Designing a nanobody against a CBS domain protein

How does a binder grip a surface where charged and greasy side chains lie side by side? Covering a hydrocarbon is usually rewarding, but covering a charge strips away its water and calls for a partner in return. That is the problem posed by our site on a CBS domain-containing protein from Desulfobacterales, where helix, strands and loops offer acids, bases, rings and backbone groups. Every structure and binding effect described here comes from computation, and none has been measured.

The target sequence is: MTIYAKDVMSTDFETIHENAPIEDAIDRILNGKVRKTGHRNISLIALDDYGQLAGVISMYDVLYHLRPDFLNYNFGAEADAFMWTGQLKGLVAALKGQKVNQLMSQNVMGASIDDHIMVILDKMIKNKYRRLPILENKRPVGVIYISDVYHHIFTTLK

The starting binder, a nanobody of 116 residues, is: EVQLVESGGGLVQAGGSLGLSCSASGLDFSEYDNGWYRQAPGKQREFVARIYTSGSTDYADTVKGRFTISRDNAKNTVYLQMNSLKPEDTAVYYCSSFGYRNELYWGQGTLVTVSS

Residues are numbered sequentially along each chain, with no antibody numbering scheme. In the starting model, the binder's CDR3 loop runs along the target strand bearing Thr15 and His17. Its CDR2 reaches the target's Asn19, Ala20, Pro21 and helical Asp24, while its framework meets the target loop holding Asp49 and Tyr50. Each variant makes one edit to the current lead, which at first is this starting design.

Suppose Thr53Phe were present in CDR2. Would the nanobody be predicted to become a poorer binder? Yes, a poorer one. The threonine only grazes the target's Asp24, and a phenyl ring has more surface to offer, but the variant cannot be placed on the target with confidence. We therefore have no dependable new contacts to explain the loss, and the starting design stays.

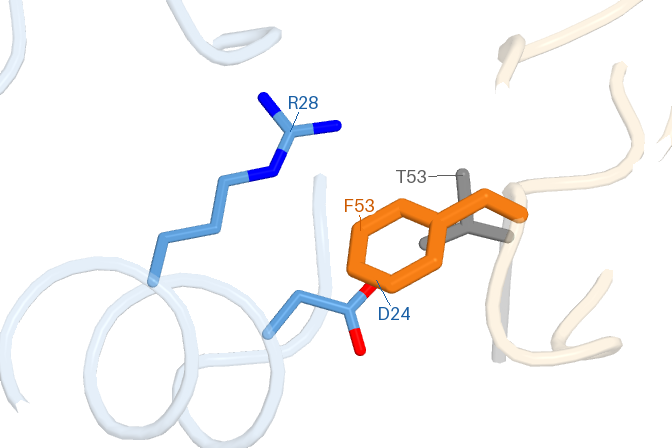
Thr53Phe near the target's Asp24 and Arg28, with the old side chain gray, the new one orange and target residues blue, as in all the close-ups. Only one of the repeated predictions is pictured each time, with dashes for its possible hydrogen bonds; the text counts only contacts that most of the models share.

Is the Phe98Leu variant, edited in CDR3, expected to bind more strongly than the current lead? No, more weakly. The binder's Phe98 rests against the target's His17 and Leu47, whereas the leucine variant yields no trustworthy pose. Leucine is hydrophobic too, but it is shorter and branched, and may not span both partners. We keep phenylalanine.

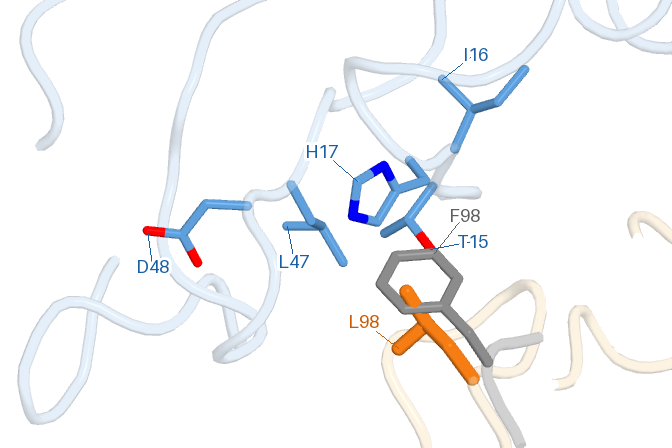
Phe98Leu with the target's Thr15, Ile16, His17, Leu47 and Asp48.

Is predicted binding preserved, improved or reduced following Tyr52Leu in CDR2? Greatly reduced. The tyrosine does two jobs, hydrogen bonding to the backbone of the target's Asn19 and lying against its Ala20 and Pro21. Leucine has neither the hydroxyl nor the flat ring, and the variant's position on the target becomes uncertain. Either loss could matter, and this edit cannot separate them. Tyr52 stays.

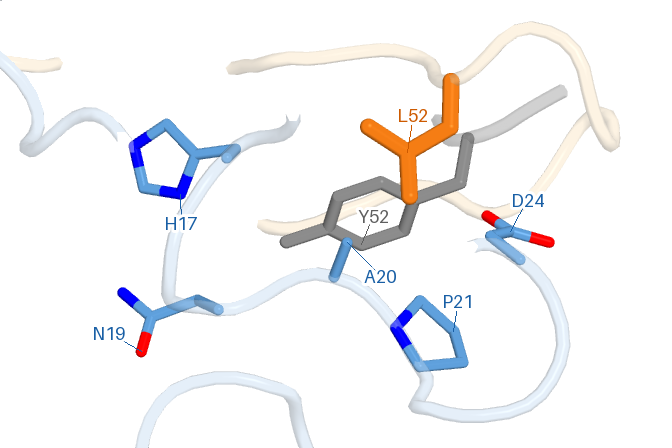
Tyr52Leu with the target's His17, Asn19, Ala20, Pro21 and Asp24.

What is the modelled effect on binding of Ser56Asp, also in CDR2? Negative. The serine makes only glancing contact with the target's Pro21, and with aspartate no reliable complex emerges. A proline offers a carboxylate nothing to pair with, so we might infer a cost for bringing charge there, though the contacts cannot confirm it. The lead is unchanged.

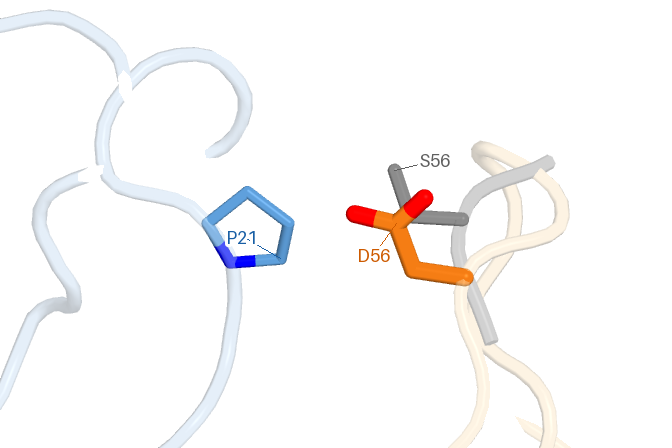
Ser56Asp beside the target's Pro21.

How would you characterise the computed effect of Arg101Lys in CDR3? Very unfavourable: binding suffers badly. The binder's arginine sits near the target's Lys33, one positive charge by another. Lysine keeps that charge while giving up the broad guanidinium group, and the model no longer settles on a convincing arrangement. The contacts do not account for so large a loss. Arg101 remains.

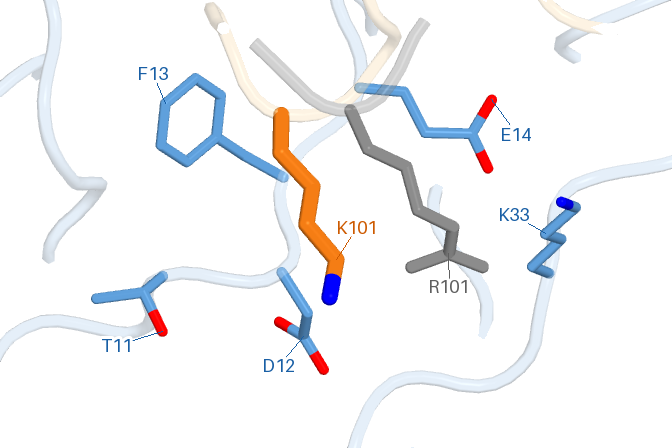
Arg101Lys with the target's Asp12, Phe13, Glu14 and Lys33.

Suppose CDR3 carried Tyr100Pro. Would we expect a poorer binder? No, a better one. The tyrosine packs against the target's Ile16 and Arg28 and makes a backbone-to-backbone hydrogen bond with its Thr15. Proline gives up that packing but keeps the Thr15 bond, and its backbone now also hydrogen bonds to the target's Arg28. Because proline's ring restricts the main chain, it may hold the loop in a shape suited to the target's strand. This variant becomes the current lead.

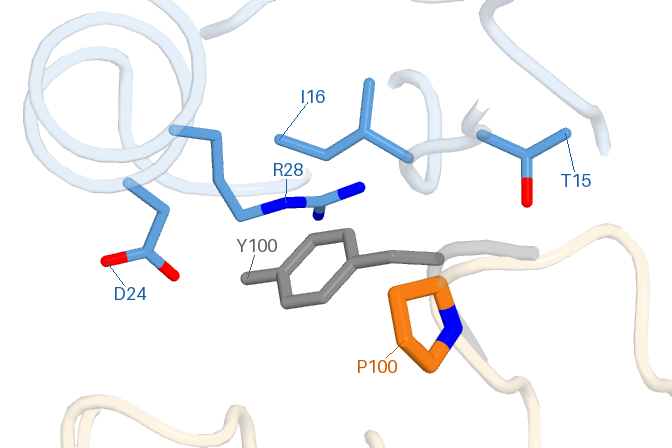
Tyr100Pro with the target's Thr15, Ile16, Asp24 and Arg28.

Is the Thr53Phe variant, now made with Pro100 present, predicted to be a stronger binder than the current lead? Yes, stronger. Where threonine brushes the target's Asp24, the ring packs against both Asp24 and Arg28 on the helix. Charged residues have hydrocarbon stems, and arginine also has a flat end that suits an aromatic neighbour. The binder's Pro100 gains packing on Arg28 and another backbone hydrogen bond to Thr15, although its framework Arg45 loses a backbone hydrogen bond to the target's Tyr50.

Why should the same edit fare differently? The two backgrounds differ only at position 100, so perhaps removing the tyrosine changes how a ring can approach Arg28. Phe53 and Pro100 go forward together.

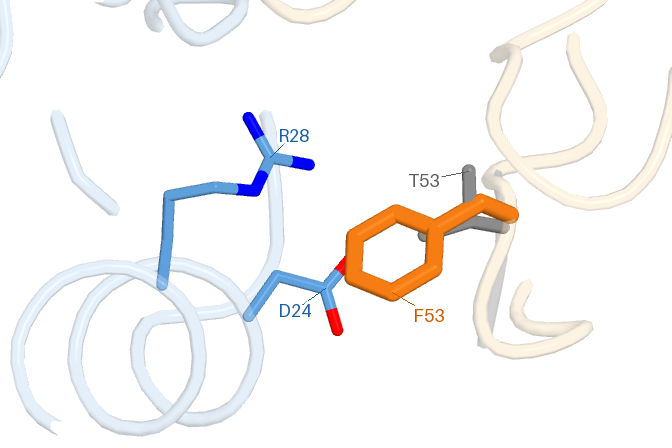
Thr53Phe in the Pro100 background, with the target's Asp24 and Arg28.

Is modelled binding preserved, improved or reduced when Arg101Lys is made in this lead? Sharply reduced, as before. This time we can see the lysine, which just skims the target's Phe13 and Thr15 and is no longer close to its Lys33. Separating like charges ought to help, so the contacts still leave the result unexplained. We retain the arginine.

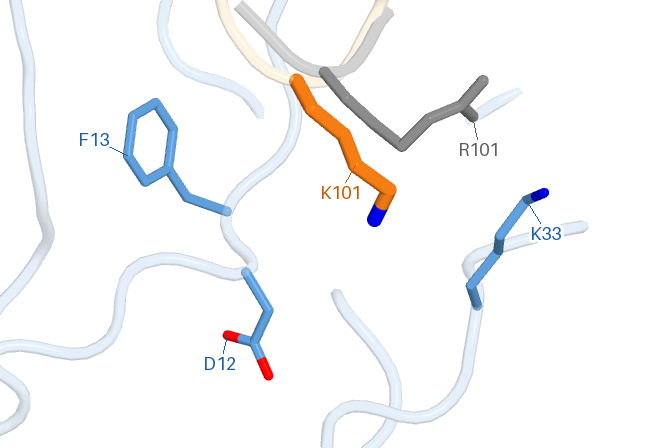
Arg101Lys with the target's Asp12, Phe13 and Lys33.

What does Arg50Pro in CDR2 do to predicted binding? Negative, and severely so. The binder's Arg50 forms a salt bridge with the target's Asp49, and both packs against and hydrogen bonds to its His17. Proline can supply neither the charge nor the side-chain hydrogen bond, and no credible pose is found. It may also distort the nanobody's own strand, so we cannot blame the lost contacts alone. Arg50 stays.

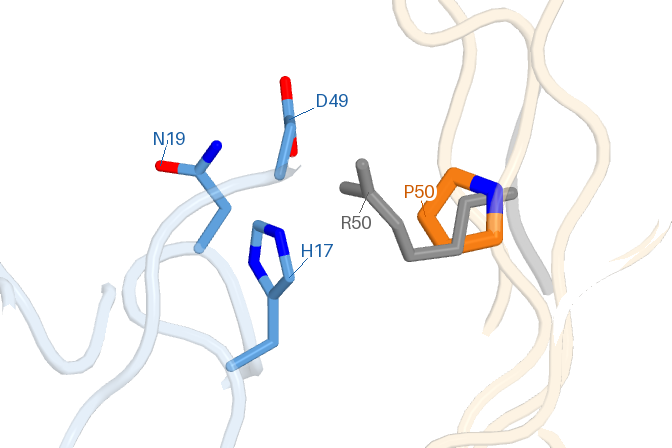
Arg50Pro with the target's His17, Asn19 and Asp49.

How should we characterise the expected effect of Phe98Met in CDR3? Favourable: binding improves. Methionine packs on the same target residues as phenylalanine, His17 and Leu47, and the binder's Arg45 recovers its backbone hydrogen bond to the target's Tyr50. A long, flexible, unbranched side chain may reach both partners while letting the framework settle. That would fit the earlier loss with leucine, though leucine was tried in a different background. Met98 joins the current lead.

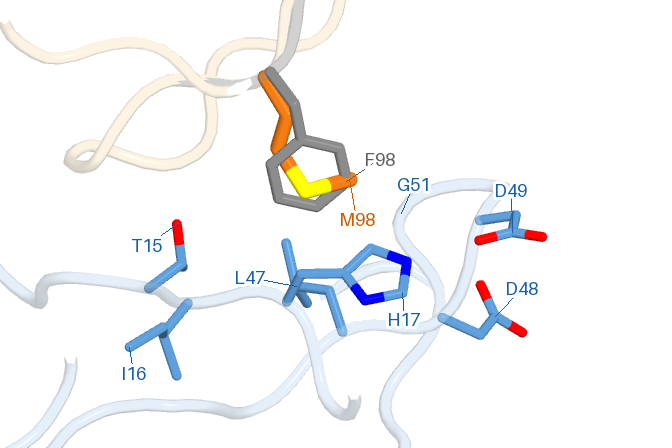
Phe98Met with the target's Thr15, His17, Leu47, Asp49 and Gly51.

Suppose we put Leu104Phe into CDR3. Would the binder be a poorer one in the prediction? Yes, poorer. Leucine packs on the target's Tyr50, and phenylalanine extends that contact to Gly51. Elsewhere, however, the binder's Pro100 loses one of its backbone hydrogen bonds to the target's Thr15. The larger ring may nudge CDR3 off the strand, giving up more than it gains. We keep Leu104.

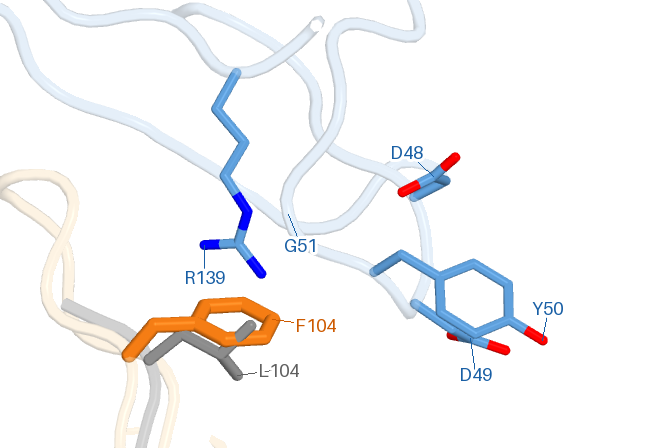
Leu104Phe with the target's Asp49, Tyr50, Gly51 and Arg139.

Is the Asp58Glu variant, edited in CDR2, computed to bind more strongly than the current lead? No, about equally. Aspartate forms a salt bridge with the target's Lys99, while the longer glutamate makes only light contact with Lys99 and Asn19. That bridge probably contributes little, as is common for ion pairs exposed to water, or the retained negative charge may be enough. The lead keeps Asp58.

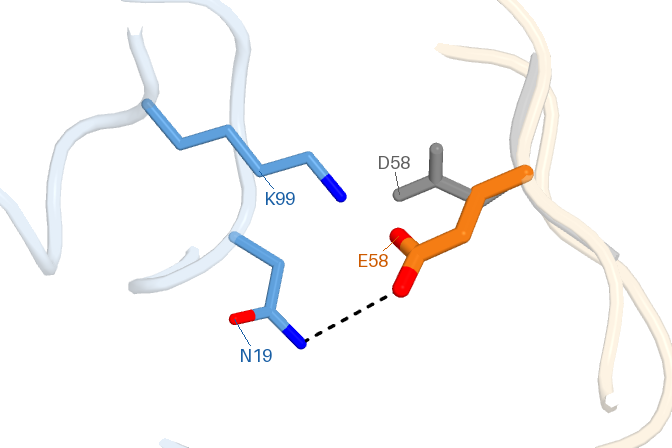
Asp58Glu with the target's Asn19 and Lys99.

Is binding expected to be preserved, improved or reduced following Phe53Ile in CDR2? Heavily reduced. Phenylalanine covers the target's Asp24 and Arg28, but isoleucine scarcely reaches Asp24. The binder's Pro100 also loses its packing on Arg28 and a hydrogen bond to Thr15, gaining only a backbone hydrogen bond to Arg28. This resembles the arrangement with threonine, another side chain branched near the backbone. Hydrophobicity alone seems insufficient without the ring's reach and flat face. Phe53 stays.

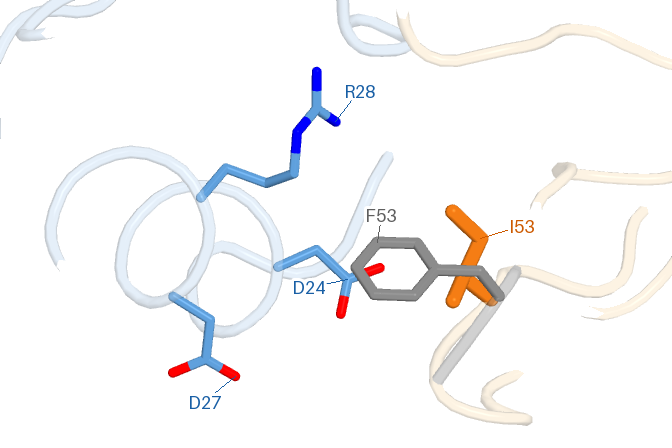
Phe53Ile with the target's Asp24, Asp27 and Arg28.

What, is the predicted effect of Pro100Tyr, which restores the original CDR3 residue? Negative. The tyrosine keeps both of proline's backbone hydrogen bonds to the target's Thr15, packs on its Arg28, and adds packing on Glu14. The contacts alone do not explain the decline. The comparison favours proline in both directions, consistent with a benefit from its shape or rigidity, and Pro100 is retained.

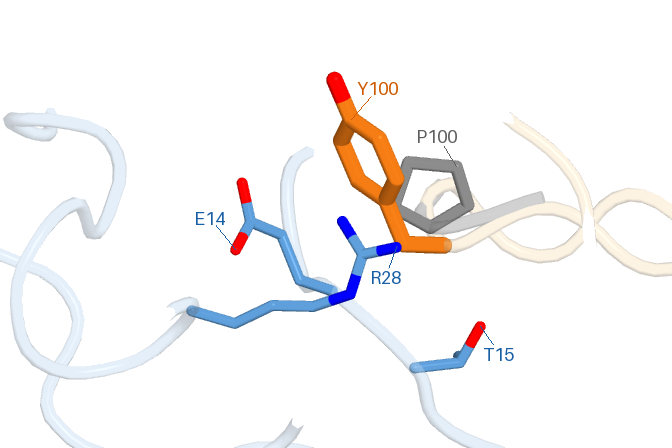
Pro100Tyr with the target's Glu14, Thr15 and Arg28.

How would you characterise the modelled effect of Phe53Asp in CDR2? Strongly unfavourable: binding falls a long way. Aspartate makes a salt bridge with the target's Arg28, but it also sits close to the like charge of Asp24, and the ring's packing is gone. The binder's Pro100 no longer packs on Arg28, and its Asn102 trades packing on the target's Thr15 for packing on Leu47 and a hydrogen bond to Arg139. With opposite charges side by side, attracting one apparently means confronting the other. The lead keeps Phe53.

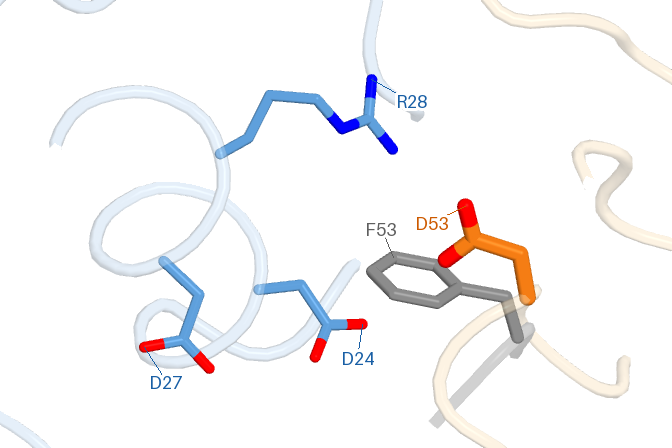
Phe53Asp with the target's Asp24, Asp27 and Arg28.

The best design overall therefore carries Thr53Phe, Phe98Met and Tyr100Pro. It is predicted to bind far better than the start, and its interface is modelled with confidence.

Its sequence is: EVQLVESGGGLVQAGGSLGLSCSASGLDFSEYDNGWYRQAPGKQREFVARIYFSGSTDYADTVKGRFTISRDNAKNTVYLQMNSLKPEDTAVYYCSSMGPRNELYWGQGTLVTVSS

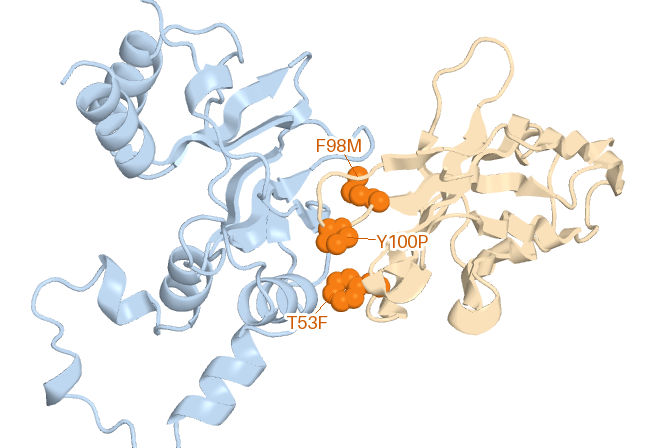
The whole final complex, with the target pale blue, the binder pale orange and the side chains that differ from the start as orange spheres.

So what does this target want from a binder? The predictions favour a CDR3 whose backbone lies along the target's Thr15, held by hydrogen bonds from binder residues Gly99, Pro100 and Asn102. They favour proline at 100, a flexible hydrophobe at 98 against the target's His17 and Leu47, and, with that proline in place, an aromatic ring at 53 across the target's Asp24 and Arg28.

They also favour keeping the binder's Arg50 for the target's His17 and Asp49, its Tyr52 for the stretch from Asn19 to Pro21, and its Arg101 for reasons the contacts leave open. Either acid serves at binder position 58. The binder's Tyr37 and Ser54 hydrogen bond to the target's Asp49 and Asp24 respectively, but their importance is untested.

The choices that fare poorly in the models are isoleucine or aspartate at binder position 53, aspartate at 56, leucine at 52 or 98, proline at 50, lysine at 101 and phenylalanine at 104. Across this site, the predictions favour side chains that fit the surface and keep CDR3 on its strand over those that merely add bulk or a salt bridge.